# Fitting a helical minibinder to the loops of an L,D-transpeptidase

A surface made mostly of loops poses an awkward chemical problem. Exposed backbone groups and charged side chains are already comfortable in water, and a binder must compensate for any water it displaces. This site, on an L,D-transpeptidase from Verrucomicrobiae, mixes such groups with prolines, neighbouring histidines and a tyrosine, so polar and nonpolar surfaces must be matched side by side.

Target sequence: MNMHKTLIFAAVVLGTSGFSSCSMNKPGGGILSYHAYDRPAKLPQDPAAVTVKVSLSKQRAYLMEGREMLMVMPVSIGAPETPTPVGDFRITDKERKRREGGSANGSPLPYWCGFKPGLGFHTGWLKHHPCTNGCIRMHENLAPKFYRLVSIGTPVNISYAQPQDAQWAHMKLPPDAGPLPDYDSAMYLGDGYFHRHKEPEFE

Starting binder, 76 residues: MKKKENKKLVKKLRKEVKKAAKKVKLTEEELESIVYVLFPHYQGMSKEVIKSFKESARANLSEEGKEVLKKLIKKQ

Computed backbone of the complex, before any changes:
């Protein structure tokens, strides 16, 4: 049983022929390329005190309660042409089963947490370089944890660098797992895709 | 306005990276990582921000890719 990594998100979501063409159909490595991200997160003592800090230079998001780190996650951010904006935002909407454009045929945007019109966090394929149309992609094992930890109104600060970057200087992203995932396309476009995320673990 | 200027600069930077890497084999990931460091460099961002971008890119670069980045940063 030979399952390759899921790459359909990157090709479909980005829509850029150059990016998709360069990465498509190359053999991937193992079954789970982002296994190192699958760590239990801490639950906050006060859910209303949770904040999110995004570092564009490190492609990381830090979920904080005061000075305590609840979780850290690698992300993929907007390409230079379509940058993820810097600034102070708040989570404005959450939607576990969202599709691009609201269409049944749209690319899936699981665990959506919006922070600006047309922009949000969602599950997707991670790259070691900025590659999105502005959204912030989360690893599929981390997205459910993020989704549970943030609420509508949660502050989100997006900066080129964050004080927390030095604290996690040793963290390395796994290698790019290669081209598009080898999921059956019916799985990707079907409702079942939204139910394949594993249950979040907390400390 | 800013989006159009960003696209023009990124296109120029990709051409510069490809030219500088003509005799080495860079992956697409490496090429785009170098472009992403050059972008804030050409925008005149602070040394601290540029350093952060360099550290991230170098983690994903081969020794050949690191030399291409070093050459292009030096060139301006």

Nothing here was measured in the laboratory: all structures and binding effects are computed predictions.

In the starting model, the binder's helix 1 lies against the target's P80 and E81. Helix 2 reaches from target P80 to H128, H129 and P130. Helix 3 runs past target Y160, S57 and K58 to H128. Each variant is compared with the parent, meaning the best design up to that point, and every substitution is in the binder.

## The histidine pair and the proline loop

N60Y neither helps nor hurts predicted binding. On helix 3, N60 hydrogen-bonds to both the backbone and the side chain of the target's H128, whereas tyrosine only rests against that residue. The binder's Y36 also loses touch with target P80. Either the asparagine's bonds are worth little or the ring makes up for them. The parent stays.

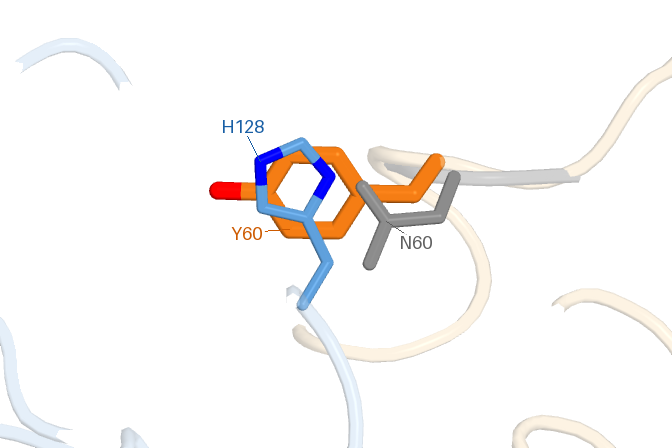
N60Y beside the target's H128, with the old side chain in gray, the new one in orange and target residues in blue. Here and below, any dashes link polar atoms that lie close in one sampled model; the text counts only contacts that most of the models share.

With S33R, predicted binding drops. The serine on helix 2 only grazes the target's H128 and H129, while arginine leans on H128. Binder Y36 again leaves target P80, though that happened without penalty in N60Y. A flexible, charged side chain may gain too little beside these histidines to repay its loss of water and freedom. Arginine is not kept.

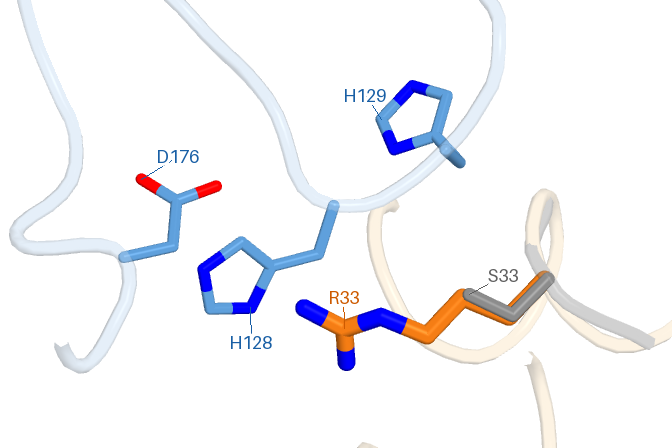
S33R with the target's H128, H129 and D176.

R14K keeps predicted affinity at the parent's level. Arginine on helix 1 forms a salt bridge with the target's E81, but the shorter lysine finds no lasting partner. The binder shifts, and its E29 loses a hydrogen bond to target H129. The salt bridge appears dispensable here, as exposed ion pairs often are. R14 remains.

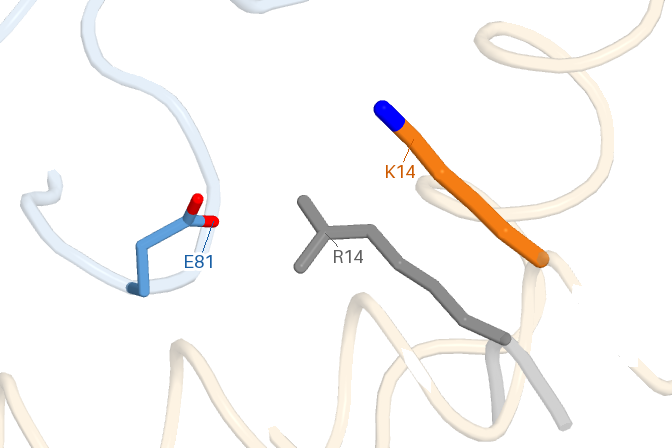
R14K with the target's E81.

N6L makes the binder stickier toward the target in the model. Asparagine on helix 1 touches only the target's E81, whereas leucine lies against P80, E81 and P83, although binder K7 lets go of E81. Proline rings offer nonpolar surface, which plausibly suits leucine better than a polar amide. This variant becomes the parent.

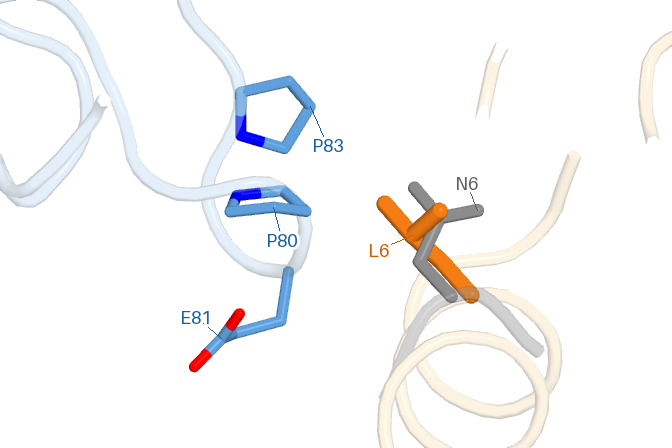
N6L with the target's P80, E81 and P83.

## Along helices 2 and 3

For S52D, predicted binding gets much worse. The serine on helix 3 hydrogen-bonds to the target's S57. Aspartate gives up that bond and sits near target D165. Its short side chain has little freedom to move its charge away, so repulsion is a likely contributor. The substitution is discarded.

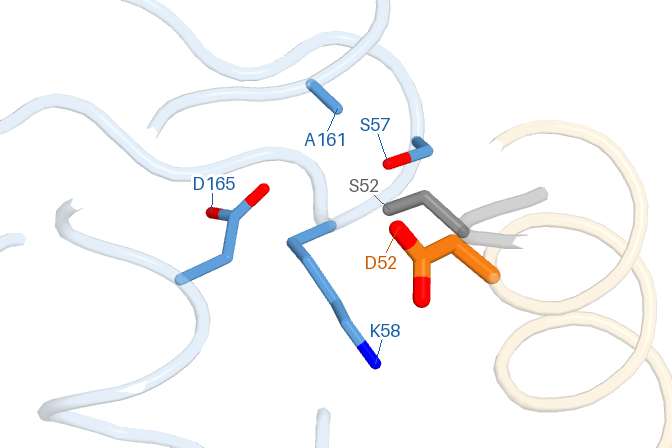
S52D with the target's S57, K58, A161 and D165.

E32D hurts predicted binding. Both acids lie against the target's H129 from helix 2, so the visible changes are elsewhere. Binder R14 loses its salt bridge to target E81, and binder E29 loses its packing and backbone hydrogen bond at target H128, while binder F53 gains contact with target L56. The shorter side chain, which also favors helices less, may seat helix 2 less well. E32 stays.

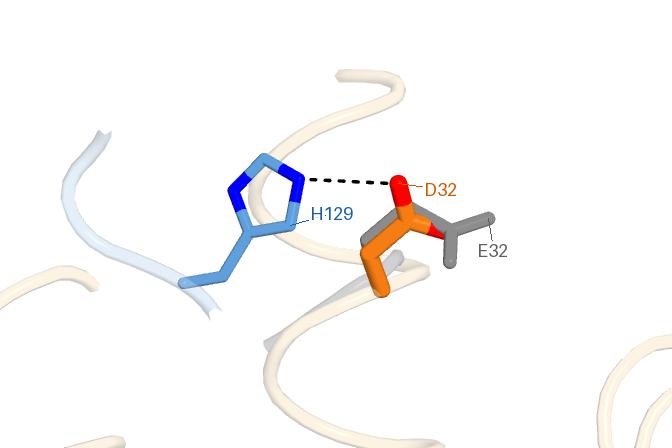
E32D with the target's H129.

Given P40L, predicted binding rises. Neither proline nor leucine at this helix 2 position makes sustained contact with the target. Elsewhere, binder K7 returns to target E81, binder F53 meets target L56, and binder S52 loses its hydrogen bond to target S57.

These contacts do not clearly explain the gain. Proline lacks the amide hydrogen needed for regular helical bonding, so replacing it may improve the helix that presents other side chains. The parent now carries N6L+P40L.

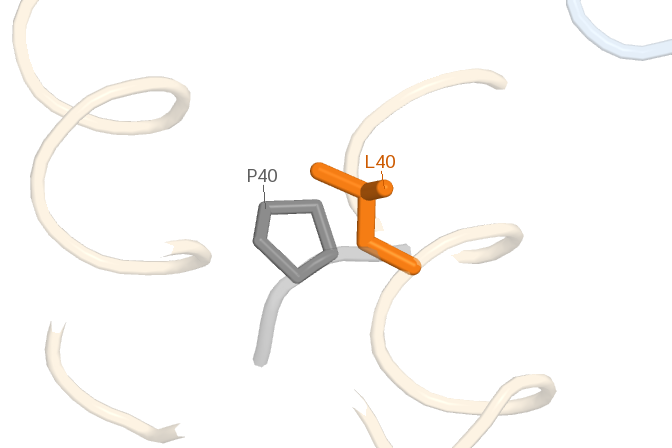
P40L, with no target residue close enough to be drawn.

S52E leaves predicted affinity at baseline. In this parent, S52 only brushes the target's S57 and K58, and glutamate reaches target A161. Binder S56 gains a hydrogen bond to target K58, while binder N60 stops packing against target H128.

Negative charge alone therefore seems insufficient to explain S52D. The longer glutamate may keep its charge clear of target D165, although the parents also differ. Serine is retained.

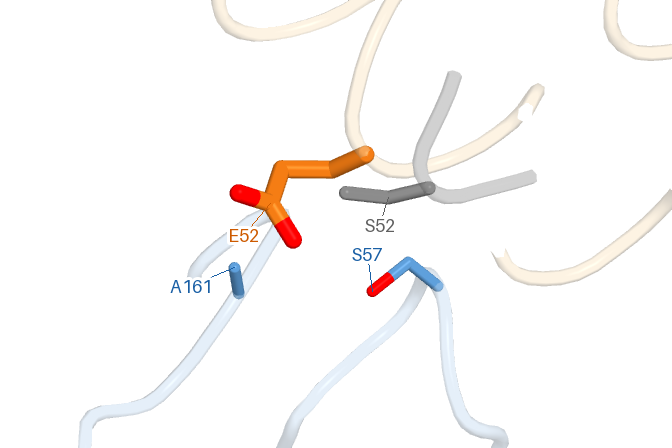
S52E with the target's S57 and A161.

N60H renders the binder no more or less sticky in the prediction. Histidine keeps the contact with the target's H128 but loses the asparagine's hydrogen bond. As with tyrosine, a ring seems to be an even trade here, and the parent is unchanged.

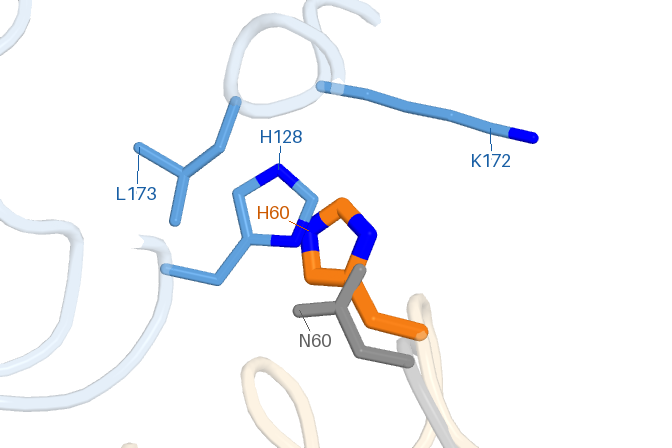
N60H with the target's H128, K172 and L173.

With S33W, predicted binding gets better. Where serine scarcely reaches the target's H129, tryptophan spreads across H128, H129 and P130 and hydrogen-bonds to the H128 backbone. Binder N60 no longer packs against that histidine.

Arginine was also large, so bulk alone is an unlikely explanation. Tryptophan offers a broad, neutral, rigid face for the target's rings, together with an NH that can satisfy a backbone carbonyl. The new parent is N6L+S33W+P40L.

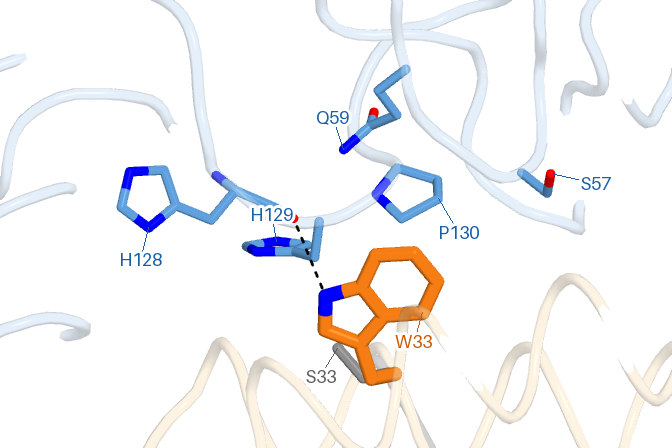
S33W with the target's S57, Q59, H128, H129 and P130.

## The face around the target's S57, K58 and Y160

S56A hurts predicted binding. The serine on helix 3 hydrogen-bonds to the backbone of the target's S57, which alanine can only skim. Binder E55 also loses its salt bridge to target K58, and binder E29 comes near the like-charged target D176. Removing the hydroxyl has a cost despite alanine's preference for helices, suggesting that the bond helps position this segment. S56 is kept.

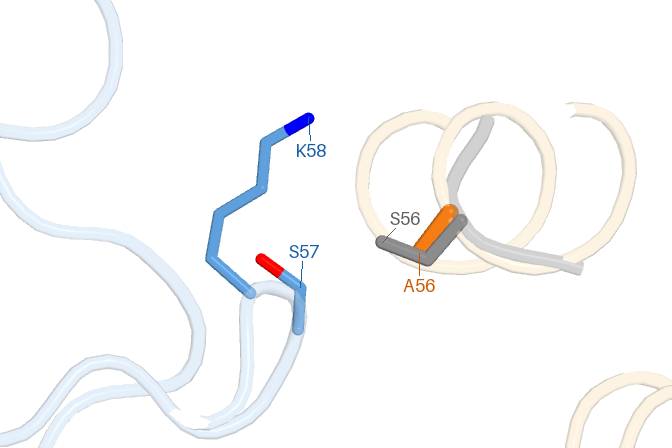
S56A with the target's S57 and K58.

Predicted binding stays level with A59E. The alanine on helix 3 has no regular target partner, while glutamate forms a salt bridge with the target's K58. That lysine already pairs with binder E55 in the parent, and another acid may gain no more than it pays in lost hydration. The substitution is not carried forward.

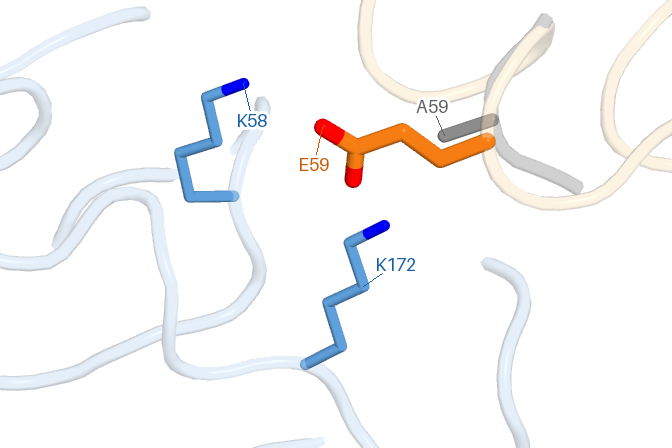
A59E with the target's K58 and K172.

Against the parent, M45K leaves predicted affinity about the same. Methionine, in the loop between helices 2 and 3, rests on the target's Y160. Lysine preserves that contact and adds a hydrogen bond to it. Either long side chain can apparently cover the ring, and the added bond brings no clear benefit. M45 stays.

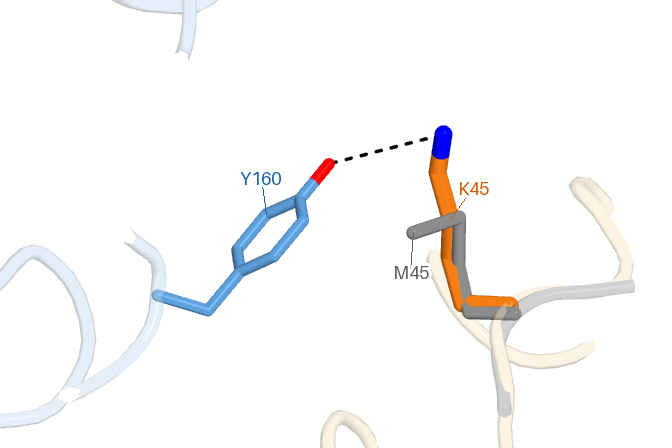
M45K with the target's Y160.

S56Y makes the binder far less sticky in the model. Tyrosine lies against the target's K58 and Q59 but forfeits the serine's hydrogen bond to the S57 backbone. Binder E29 again approaches target D176. Both replacements at position 56 lose the same bond, and the larger penalty here suggests that the ring also crowds a close approach between the chains. The parent keeps its serine.

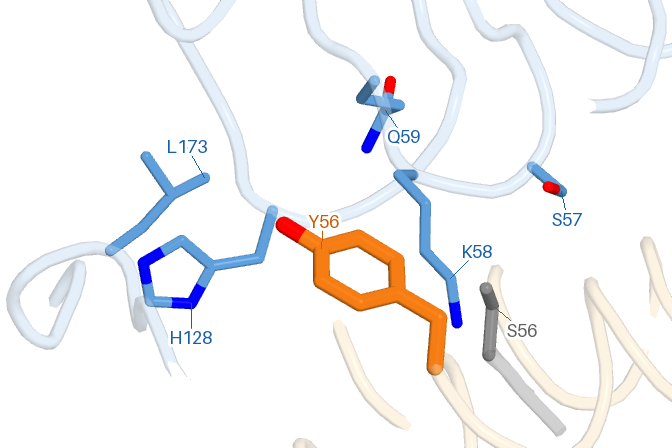
S56Y with the target's S57, K58, Q59, H128 and L173.

## Around the target's H128 and H129

When N60H is made in the parent containing W33, predicted binding stays where it was. Asparagine now hardly reaches the target's H128, and histidine restores the packing. However, the binder shifts, and its W33 loses packing against H128 while its E28 gains contact and a hydrogen bond with target H129. These gains and losses may cancel. N60 remains.

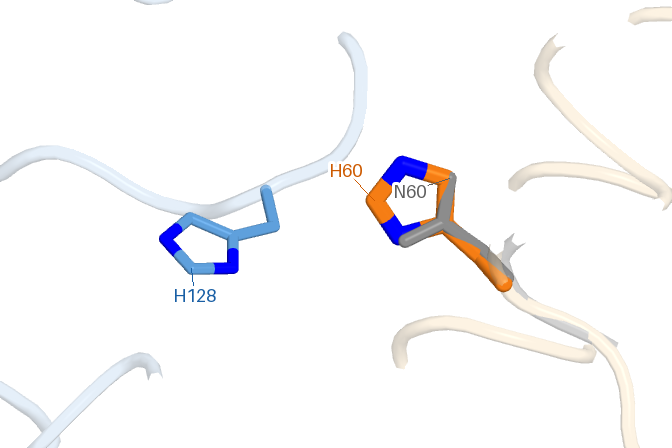
N60H with the target's H128.

E29Q neither improves nor weakens predicted binding. On helix 2, glutamine keeps the glutamate's hydrogen bond and packing with the target's H128. It loses contact with target H129, which binder E28 picks up. A negative charge seems unnecessary at position 29, and the parent is again unchanged.

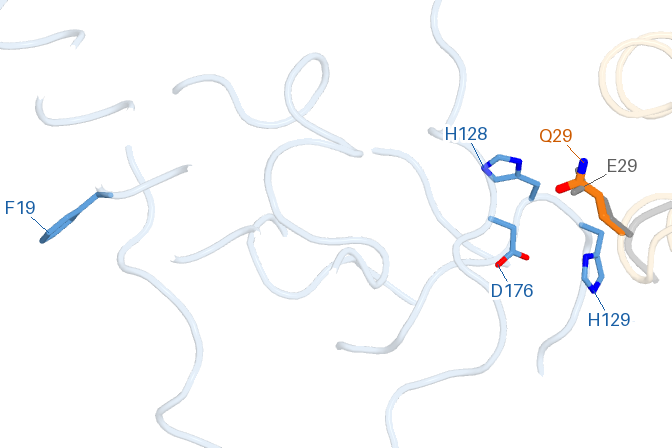
E29Q with the target's F19, H128, H129 and D176.

Predicted binding also holds steady with E28M. Neither the parent's glutamate nor the methionine makes a persistent target contact from this helix 2 position. A nonpolar side chain presumably has little to offer without a surface to cover, so the substitution is not adopted.

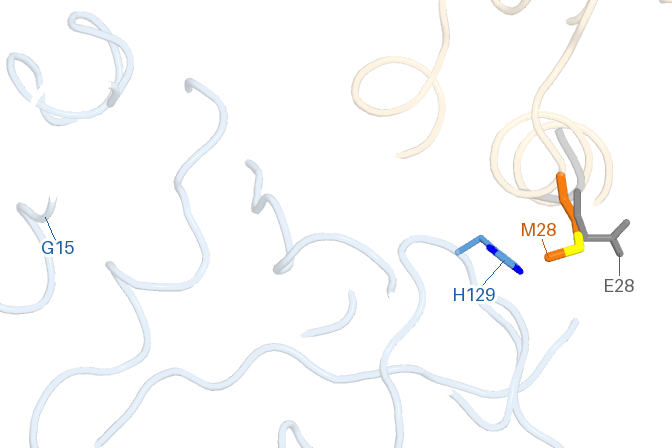
E28M with the target's G15 and H129.

## The whole interface

The best design overall is N6L+S33W+P40L. It is predicted to bind far better than the starting binder, and its interface is modelled with confidence.

Final binder: MKKKELKKLVKKLRKEVKKAAKKVKLTEEELEWIVYVLFLHYQGMSKEVIKSFKESARANLSEEGKEVLKKLIKKQ

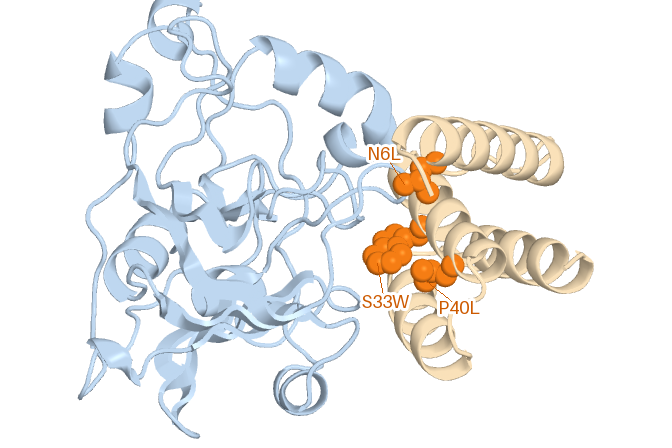
The final complex, with the target in pale blue, the binder in pale orange and side chains that differ from the start as orange spheres.

The predictions favor covering this target's exposed rings with neutral side chains. Tryptophan at binder position 33 spans target H128, H129 and P130 while bonding to the backbone. Leucine at position 6 suits the loop around target E81 and P83. Leucine is also preferred to proline at position 40, probably for an indirect structural reason.

Binder V10, Y36 and F39 cover target P80, while M45, V49 and F53 meet target Y160. Of these, only position 45 was varied, so the others' importance is inferred from the model alone.

Among polar residues, the predictions favor a small hydroxyl at binder position 56, bonded to the target's S57 backbone, and glutamate over aspartate at position 32. Positions 14, 28, 29, 45, 59 and 60 tolerate the substitutions tried, and an added salt bridge or hydrogen bond does not by itself improve predicted binding. The choices to avoid are arginine at 33, aspartate at 32, alanine at 56 and, above all, tyrosine at 56 or aspartate at 52, close to the target's D165.